The starting design is an antibody Fv that sits against the helices and an adjoining strand of a bacterial acylphosphatase. Every structure and binding effect described here is predicted by computation, not measured.

Target: MDDGAASGSRARVRAVVRGRVQGVGYRWSARIAAERLALGGFATNRPDGSVLVEAEGPPADVDALLDWLRRGPPGALVTAVDAESVPPDGDTVFRII

Starting design: VH: QVQLVQSGAEVKKPGSSVKVSCKASGGTEKISQISWVRQAPGQGLEWMGWIFIIFDEINYAQKFQGRVIITADESSNTAYMELNSLKSEDTAVYYCAKEPNFLNQKTTTRLYDALDIWGQGTMVTVSS VL: DIVLTQTPLSLPVSLGDQASISCRSSQSFLYEEGDDNLHWYLQKPGQSPKLLIYKVSNRASGVPDRFSGSGSGTDFTLKISRVEAEDLGVYFCSQELFGTGYTFGAGTKLELK

Folding the sequences together gives this model.
């Protein structure tokens, strides 16, 4: 029963990752990174060749994931990451979809 | 805004080692990555490496491979740079630096990787 | 490896002059329509470097509009429309290569004539 405790603040971001980012294990690596940060959300390939990532959790941890997205895994060439704040959705698990 | 506070100046003999610390303070940000950059007197800036603390990912500049060890203590928000087998040419100011926090943007932002926040620098003098 | 070549290495000026500093990269990393990872820093005597311009042409917070950056491909320029005393120091260009590290130019010292 958690009626008197304040929740920690939560942030959710939507990030579009561009470059040579599909077929290089990007979504798998993003999930690993998000899980180490205990973030919820998802990563998915888009038809235009980009990877869409949404991540949710404590703001500092979301920001750390954004820093990782700019670099990506070995073999990826990330040329841009465009991020925006979106409302939290309550995700506690990070999935590849 | 977070500040990076470095350990104090050191005087070392050739062949010894130095370990410089860099502690994040004054903000709510978690330190996710730190770069180390040095500057010999009257010279330019030379990147030494970075650590991506949360993921145990480290990348060293080729020039320093085998001599530099970059580590971090996540619980204390502190990064460390250790340089071994010191020579007089290693006399320099050693800086830690980090990229900006993007989360407080109001709408949409293109992320960038410039070094926005710098420590005050640590003078290391290597003299025979 | 990327090599960044700055010219000139020393730029004597009078206050109020225009100043122009060149940075040439040995490689082109064109990220989406001129989104190159070329940055400019100013280091005043006895101070840490300070970010002035990121991604070629974007002024960092608090940087006066007399500073402007331009360029693409391998050729980049920092301009100061009217040099003030607080602008004196050493200017460095920098480029980050695909997560592998930072490269800095040798620096351009902006100093009074």
């Amino acid at each position: 029963m958690d009626d008197g405790a304040a929740s920690g603040s939560r942030a959710r971001v939507r990030a579009v990752v561009r470059g040579r980012v599909q077929g290089v294990g990007y979504r798998w690596s993003a999930r690993i990174a998000a899980e180490r940060l205990a973030l919820g959300g998802f990563a998915t390939n888009r038809p235009d060749g980009s990877v869409l990532v949404e991540a949710e959790g404590p703001p500092a941890d979301v920001d750390a994931l954004l820093d990782w997205l700019r670099r990506g895994p070995p073999g990826a060439l990330v040329t841009a990451v465009d991020a925006e704040s979106v409302p939290p959705d309550g995700d506690t698990v990070f999935r590849i979809i | 805004q977070v500040q990076l506070v470095q350990s104090g100046a050191e005087v070392k003999k050739p062949g010894s080692s130095v370990k410089v610390s860099c502690k994040a303070s004054g903000g709510t940000e978690k330190i996710s990555q730190i770069s180390w950059v040095r500057q010999a007197p009257g010279q330019g800036l030379e990147w030494m490496g970075w650590i991506f603390i949360i993921f145990d990912e480290i990348n060293y500049a080729q020039k320093f491979q085998g001599r530099v060890i970059i580590t971090a203590d996540e619980s204390s928000n502190t990064a460390y740079m250790e340089l071994n087998s010191l020579k007089s040419e290693d006399t320099a100011v050693y800086y830690c630096a980090k990229e900006p926090n993007f989360l407080n943007q109001k709408t949409t932002t293109r992320l960038y990787d410039a070094l926005d926040i710098w420590g005050q620098g640590t003078m290391v003098t290597v003299s025979s | 490896d990327i090599v960044l070549t700055q010219t000139p290495l020393s730029l004597p000026v009078s206050l109020g002059d225009q100043a122009s500093i060149s940075c040439r990269s040995s490689q082109s990393f064109l990220y989406e329509e001129g989104d190159d990872n070329l940055h400019w820093y100013l280091q005043k005597p006895g101070q840490s470097p300070k970010l002035l311009i990121y991604k070629v042409s974007n002024r960092a917070s608090g940087v006066p509009d007399r500073f402007s950056g331009s360029g693409s491909g391998t050729d980049f320029t920092l301009k100061i429309s009217r040099v003030e005393a607080e602008d004196l120091g050493v200017y460095f260009c920098s480029q980050e290569l695909f997560g592998t590290g930072y490269t800095f130019g040798a620096g351009t010292k902006l100093e009074l004539k």

Numbering runs sequentially along each chain. Heavy-chain Phe52, Ile54 and Phe55 in CDR-H2 cover a helical patch around target Leu37 and Trp68. CDR-H3 pairs its backbone with the target strand at Val81 and Ala83, while the light chain meets target Leu77 and Thr79. Each step is compared with the baseline, the best design so far.

## Step 1

Q: Would heavy-chain F55N with light-chain F98I help or hurt the interaction?

A: Hurt, and badly, in the prediction. Heavy-chain Phe55 rests against target Ala33, Arg36 and Trp68, which the small, polar asparagine only grazes, and the pose shifts. Light-chain Ile98 still meets target Leu77, so the missing heavy-chain ring is the likelier cause.

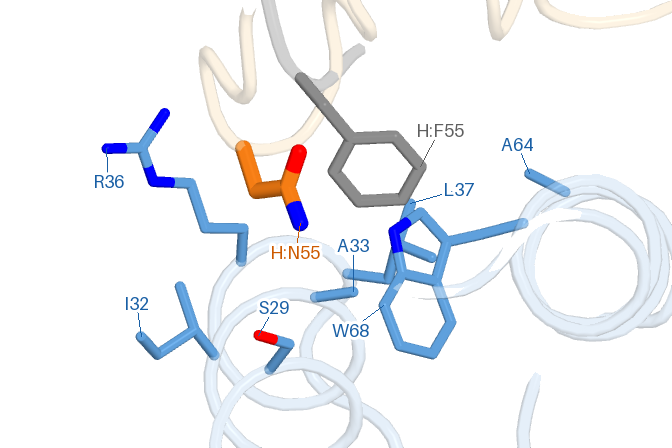
Heavy-chain F55N, old side chain gray and new orange, with target residues including Ala33, Arg36 and Trp68 in blue. Only one of the repeated predictions is pictured each time, with dashes for its possible hydrogen bonds; the text goes by what most predictions agree on, which may be fewer bonds.

## Step 2

Q: Does the heavy-chain R110Y variant bind more tightly or more loosely than the baseline?

A: More loosely, as modelled. Tyrosine still lies against target Ala80 and Asp82, but being uncharged it gives up arginine's salt bridge to Asp82, which probably accounts for the loss.

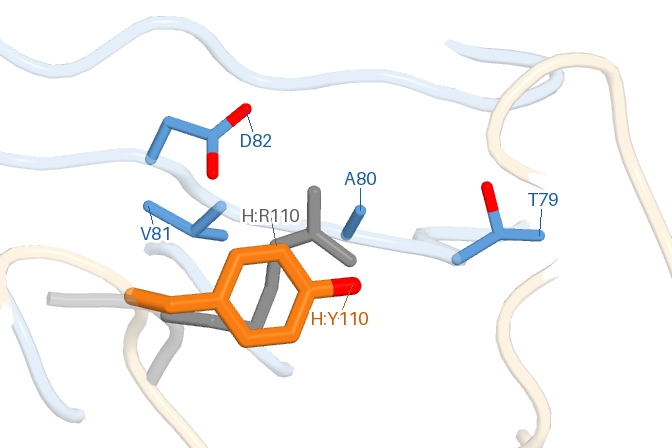
Heavy-chain R110Y beside target Ala80 and Asp82.

## Step 3

Q: Does heavy-chain T109V/R110P improve recognition of the target?

A: No, predicted recognition worsens. Valine keeps the backbone hydrogen bond with target Ala83, whereas proline loses both the salt bridge and the close fit with target Asp82. That points to proline, although the substitutions are not separated.

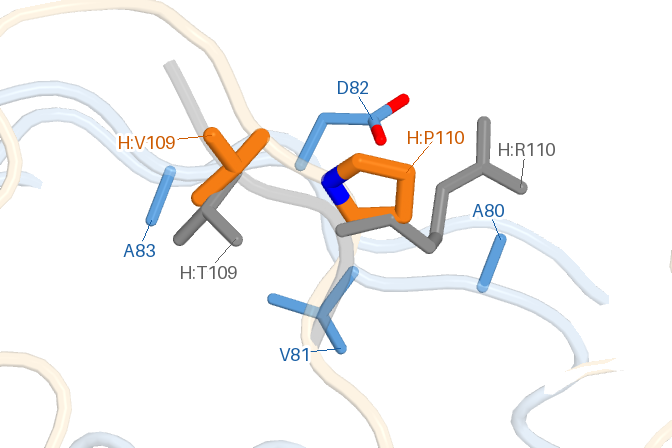
Heavy-chain T109V/R110P along target Ala80 to Ala83.

## Step 4

Q: Would heavy-chain T109N hurt the binder's grip?

A: No, binding is expected to hold steady. Asparagine adds contact with target Ala83 and retains the backbone hydrogen bond to it, a bond that does not directly involve the side chain.

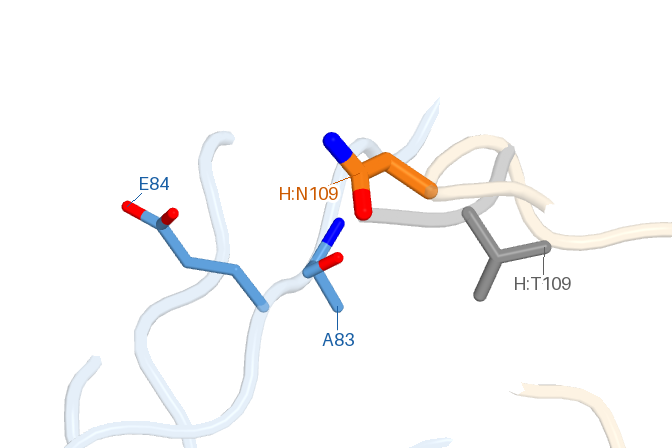
Heavy-chain T109N near target Ala83 and Glu84.

## Step 5

Q: Suppose heavy-chain W50F/L111I is swapped in. Is that an upgrade?

A: No, the prediction is more of a wash. Phenylalanine settles against target Arg71, which tryptophan only brushes. Isoleucine keeps leucine's contacts with target Arg70 and Val81 but trades Leu66 for Ala83. A gain and a loss may cancel.

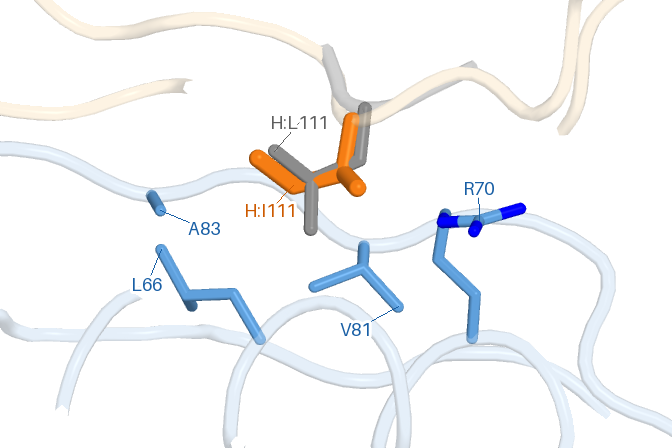
Heavy-chain L111I among target Leu66, Arg70, Val81 and Ala83.

## Step 6

Q: Is binding impaired by heavy-chain F55L/L111A?

A: Yes, predicted binding is severely impaired. No reliable pose emerges, so the new contacts are unknown. Both substitutions shrink hydrophobic side chains, one facing target Trp68 and the other target Leu66 and Val81, plausibly loosening both anchors at once.

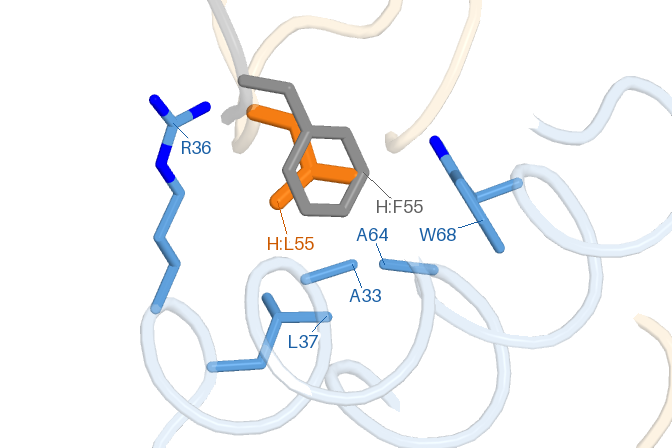
Heavy-chain F55L with target Ala33, Arg36 and Trp68.

## Step 7

Q: Would light-chain F98I alone help or hurt?

A: Neither, really, by the prediction. Its contact moves from target Leu77 to Val78, so a smaller hydrophobic side chain seems adequate on this loop. This strengthens the case that heavy-chain F55N drives the loss in step 1.

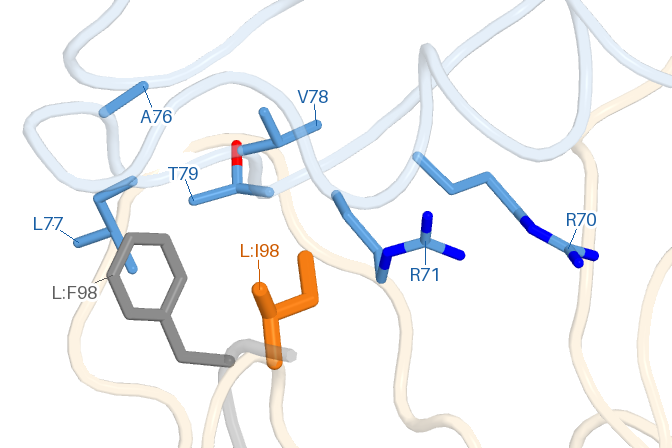
Light-chain F98I beside target Leu77, Val78 and Thr79.

## Step 8

Q: Does heavy-chain L111F/Y112F make binding tighter or looser?

A: Looser, as computed. Heavy-chain Phe111 meets target Leu66, Arg70 and Val81 as leucine does, and position 112 still only skims Arg70. The contacts do not explain the decline.

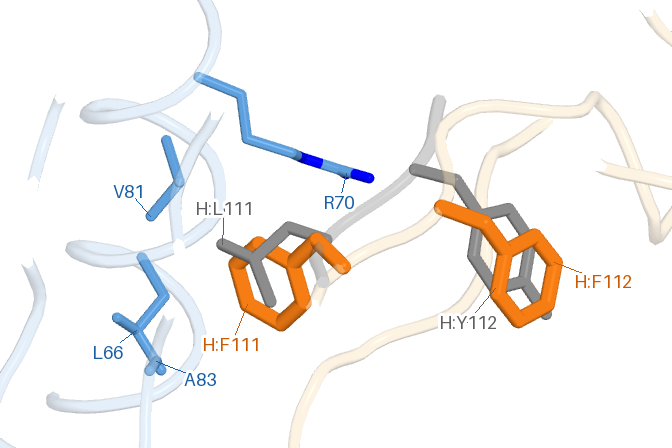
Heavy-chain L111F/Y112F near target Leu66, Arg70 and Val81.

## Step 9

Q: Does heavy-chain L111F with light-chain G99D confer better recognition?

A: No, modelled recognition worsens. Phenylalanine keeps the backbone bond to target Val81 but no longer nestles against it, and aspartate loses glycine's faint contact with target Arg71. Both variants containing L111F decline, suggesting that the ring fits poorly, though neither isolates it.

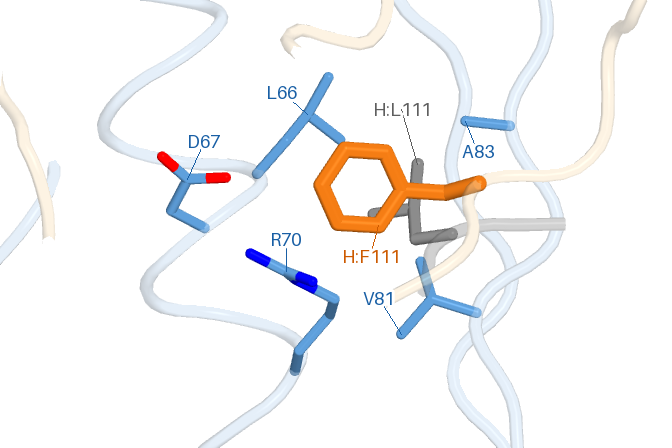
Heavy-chain L111F among target Leu66, Arg70 and Val81.

## Step 10

Q: Would heavy-chain R110H weaken the grip?

A: No, it is predicted to hold. Histidine replaces the salt bridge to target Asp82 with a hydrogen bond. Since tyrosine and proline make neither, a polar link to Asp82 may matter more than a full positive charge.

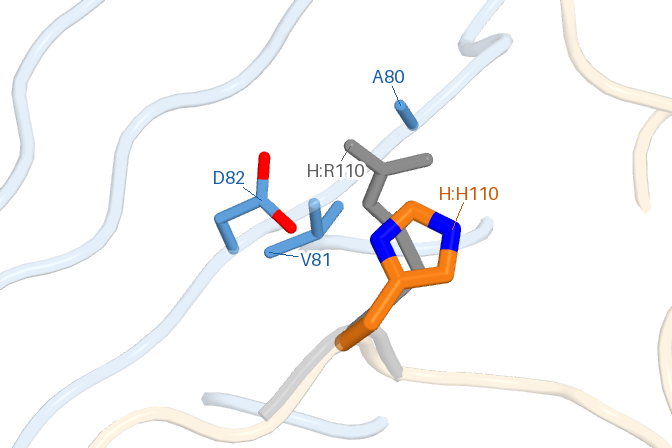
Heavy-chain R110H beside target Ala80, Val81 and Asp82.

## Step 11

Q: Suppose heavy-chain P100S goes in. Would that be an upgrade?

A: No, computed binding is about level. Proline hardly reaches target Asp67 and serine makes no lasting contact, so little seems to be at stake. The starting design remains the baseline.

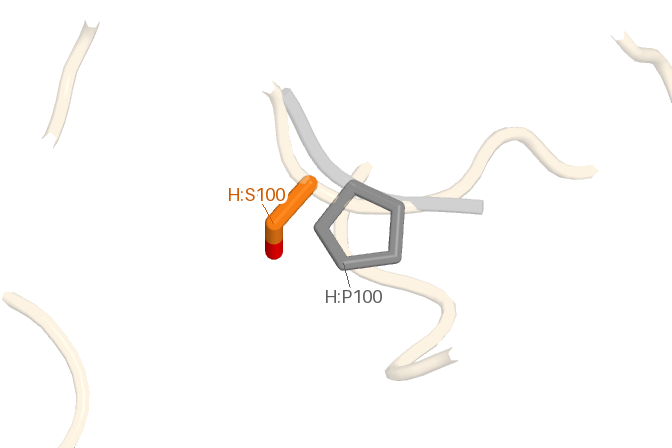
Heavy-chain P100S, with no target residue close enough to draw.

## Step 12

Q: Is binding impaired by heavy-chain W50L/D56A?

A: Not at all; predicted binding is greatly enhanced, and this becomes the baseline. The old tryptophan and aspartate only graze target Arg71 and Arg36 respectively, and neither replacement makes steady contact. Elsewhere, heavy-chain Gln105 gains a backbone hydrogen bond to target Ser85, and heavy-chain Thr108 meets target Asp82. Trimming CDR-H2 may let CDR-H3 seat better, but neither substitution can be credited alone.

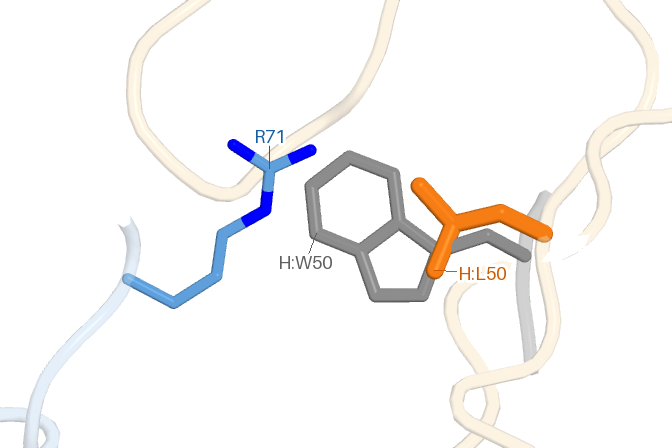
Heavy-chain W50L near target Arg71.

## Step 13

Q: Would heavy-chain L111I help or hurt this baseline?

A: Hurt, the prediction says. Isoleucine stays against target Val81 and Ala83 but loses Leu66 and Arg70. Branching closer to the backbone, it seems less able to span strand and helix. In step 5, the accompanying W50F may mask that cost.

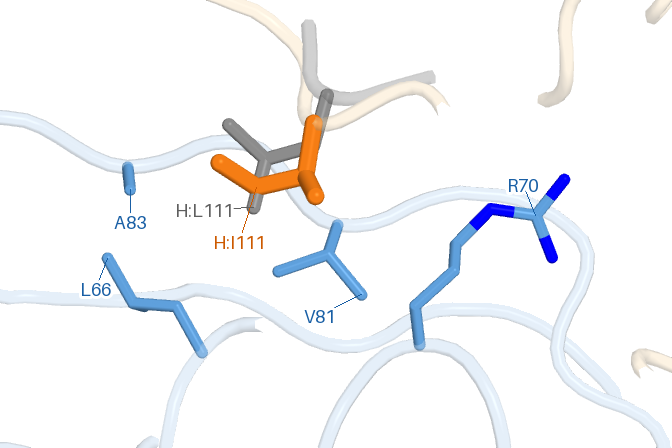
Heavy-chain L111I with target Leu66, Arg70, Val81 and Ala83.

## Step 14

Q: Does heavy-chain T109N on this baseline bind more tightly or more loosely?

A: More loosely, as modelled. Its contacts with target Ala83 match step 4, but heavy-chain Gln105 loses a hydrogen bond to target Ser85, and heavy-chain Thr108 loses contacts with target Asp82 and Glu84. A previously neutral substitution apparently disturbs the fuller strand pairing.

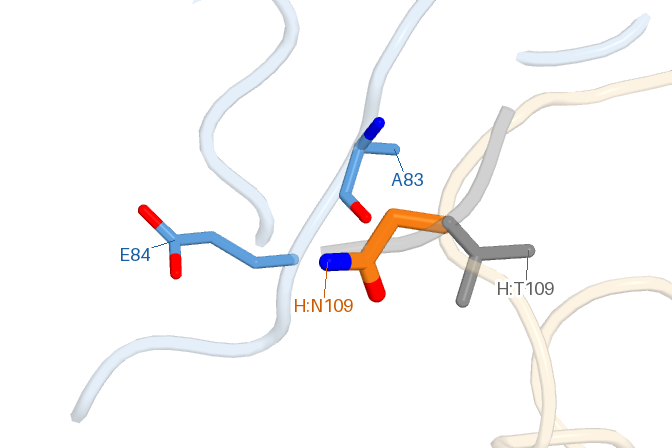
Heavy-chain T109N beside target Ala83 and Glu84.

## Step 15

Q: Does heavy-chain F102L with light-chain E33D improve recognition?

A: No, it is predicted to worsen. Leucine loses the backbone hydrogen bond that phenylalanine makes to target Asp63, and contacts around target Arg71 rearrange. Light-chain position 33 has no stable contact either way, making F102L the likelier cause.

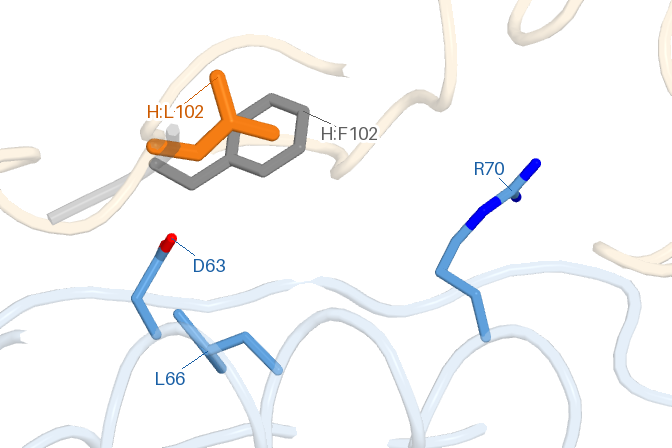
Heavy-chain F102L near target Asp63, Leu66 and Arg70.

## Step 16

Q: Would light-chain N37Y hurt the grip?

A: No, it improves the predicted grip and joins the baseline. Asparagine has no lasting target contact, while the longer tyrosine hydrogen-bonds to the backbone of target Thr79, so reach probably matters. Heavy-chain Asn101 also gains a hydrogen bond to target Asp63.

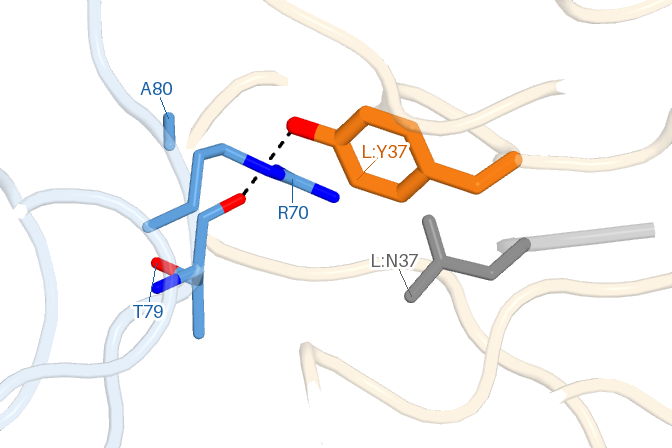
Light-chain N37Y beside target Arg70, Thr79 and Ala80.

## Step 17

Q: Suppose heavy-chain T109I/Y112D is swapped in. Is that an upgrade?

A: No, a large predicted downgrade. Isoleucine retains the backbone bond with target Ala83, and aspartate gains one to target Arg70, which tyrosine only brushes. However, heavy-chain Asn104 and Gln105 lose their hydrogen bonds to target Ser85. That loss may outweigh the gains, though it cannot be assigned to either substitution.

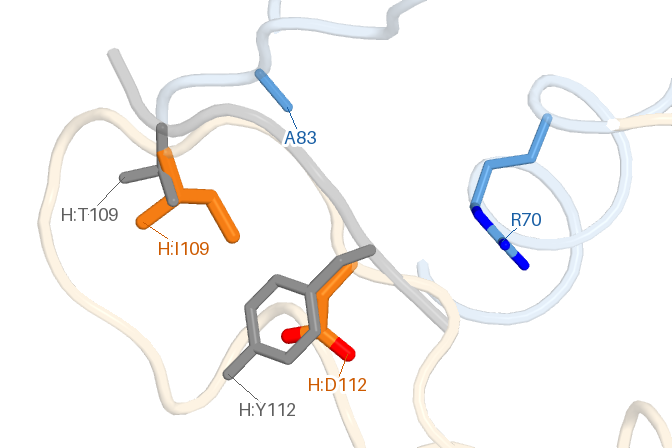
Heavy-chain T109I/Y112D near target Arg70 and Ala83.

## The resulting design

The best design carries heavy-chain W50L/D56A and light-chain N37Y, and is predicted to bind far better than the start, with a confidently modelled interface.

Final design: VH: QVQLVQSGAEVKKPGSSVKVSCKASGGTEKISQISWVRQAPGQGLEWMGLIFIIFAEINYAQKFQGRVIITADESSNTAYMELNSLKSEDTAVYYCAKEPNFLNQKTTTRLYDALDIWGQGTMVTVSS VL: DIVLTQTPLSLPVSLGDQASISCRSSQSFLYEEGDDYLHWYLQKPGQSPKLLIYKVSNRASGVPDRFSGSGSGTDFTLKISRVEAEDLGVYFCSQELFGTGYTFGAGTKLELK

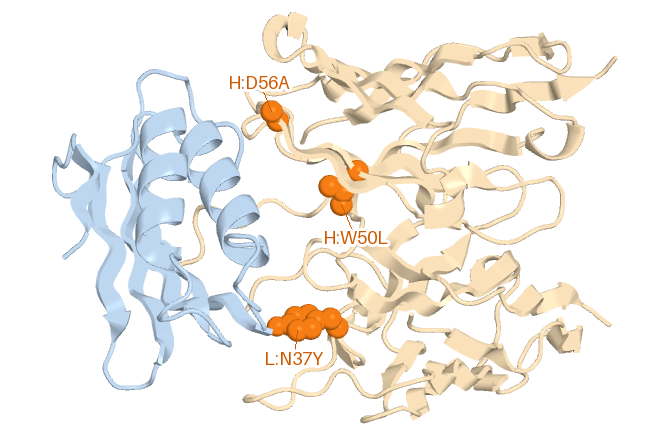
The whole final complex, target pale blue and binder pale orange, with side chains that differ from the start as orange spheres.

## What this target wants

On the helices, the predictions favor an aromatic ring at heavy-chain 55, against target Ala33, Arg36 and Trp68. They also favor leucine at heavy-chain 111, bridging target Leu66 and Arg70 to the strand at Val81. Acidic partners for target Arg70 and Arg71 feature in the final model, though no step substitutes them.

Along the strand, they favor CDR-H3 backbone pairing from target Val81 through Ser85, with threonine at heavy-chain 109 and arginine or histidine at 110 to engage target Asp82. Tyrosine at light-chain 37 adds a link to target Thr79, and smaller, nonpolar residues at heavy-chain 50 and 56 are favored as a pair.

They argue against shrinking the hydrophobic anchors, reshaping heavy-chain Leu111, dropping the polar link to target Asp82, or gaining a local contact at the expense of the strand pairing. A substitution tolerated on one baseline needs checking again on the next.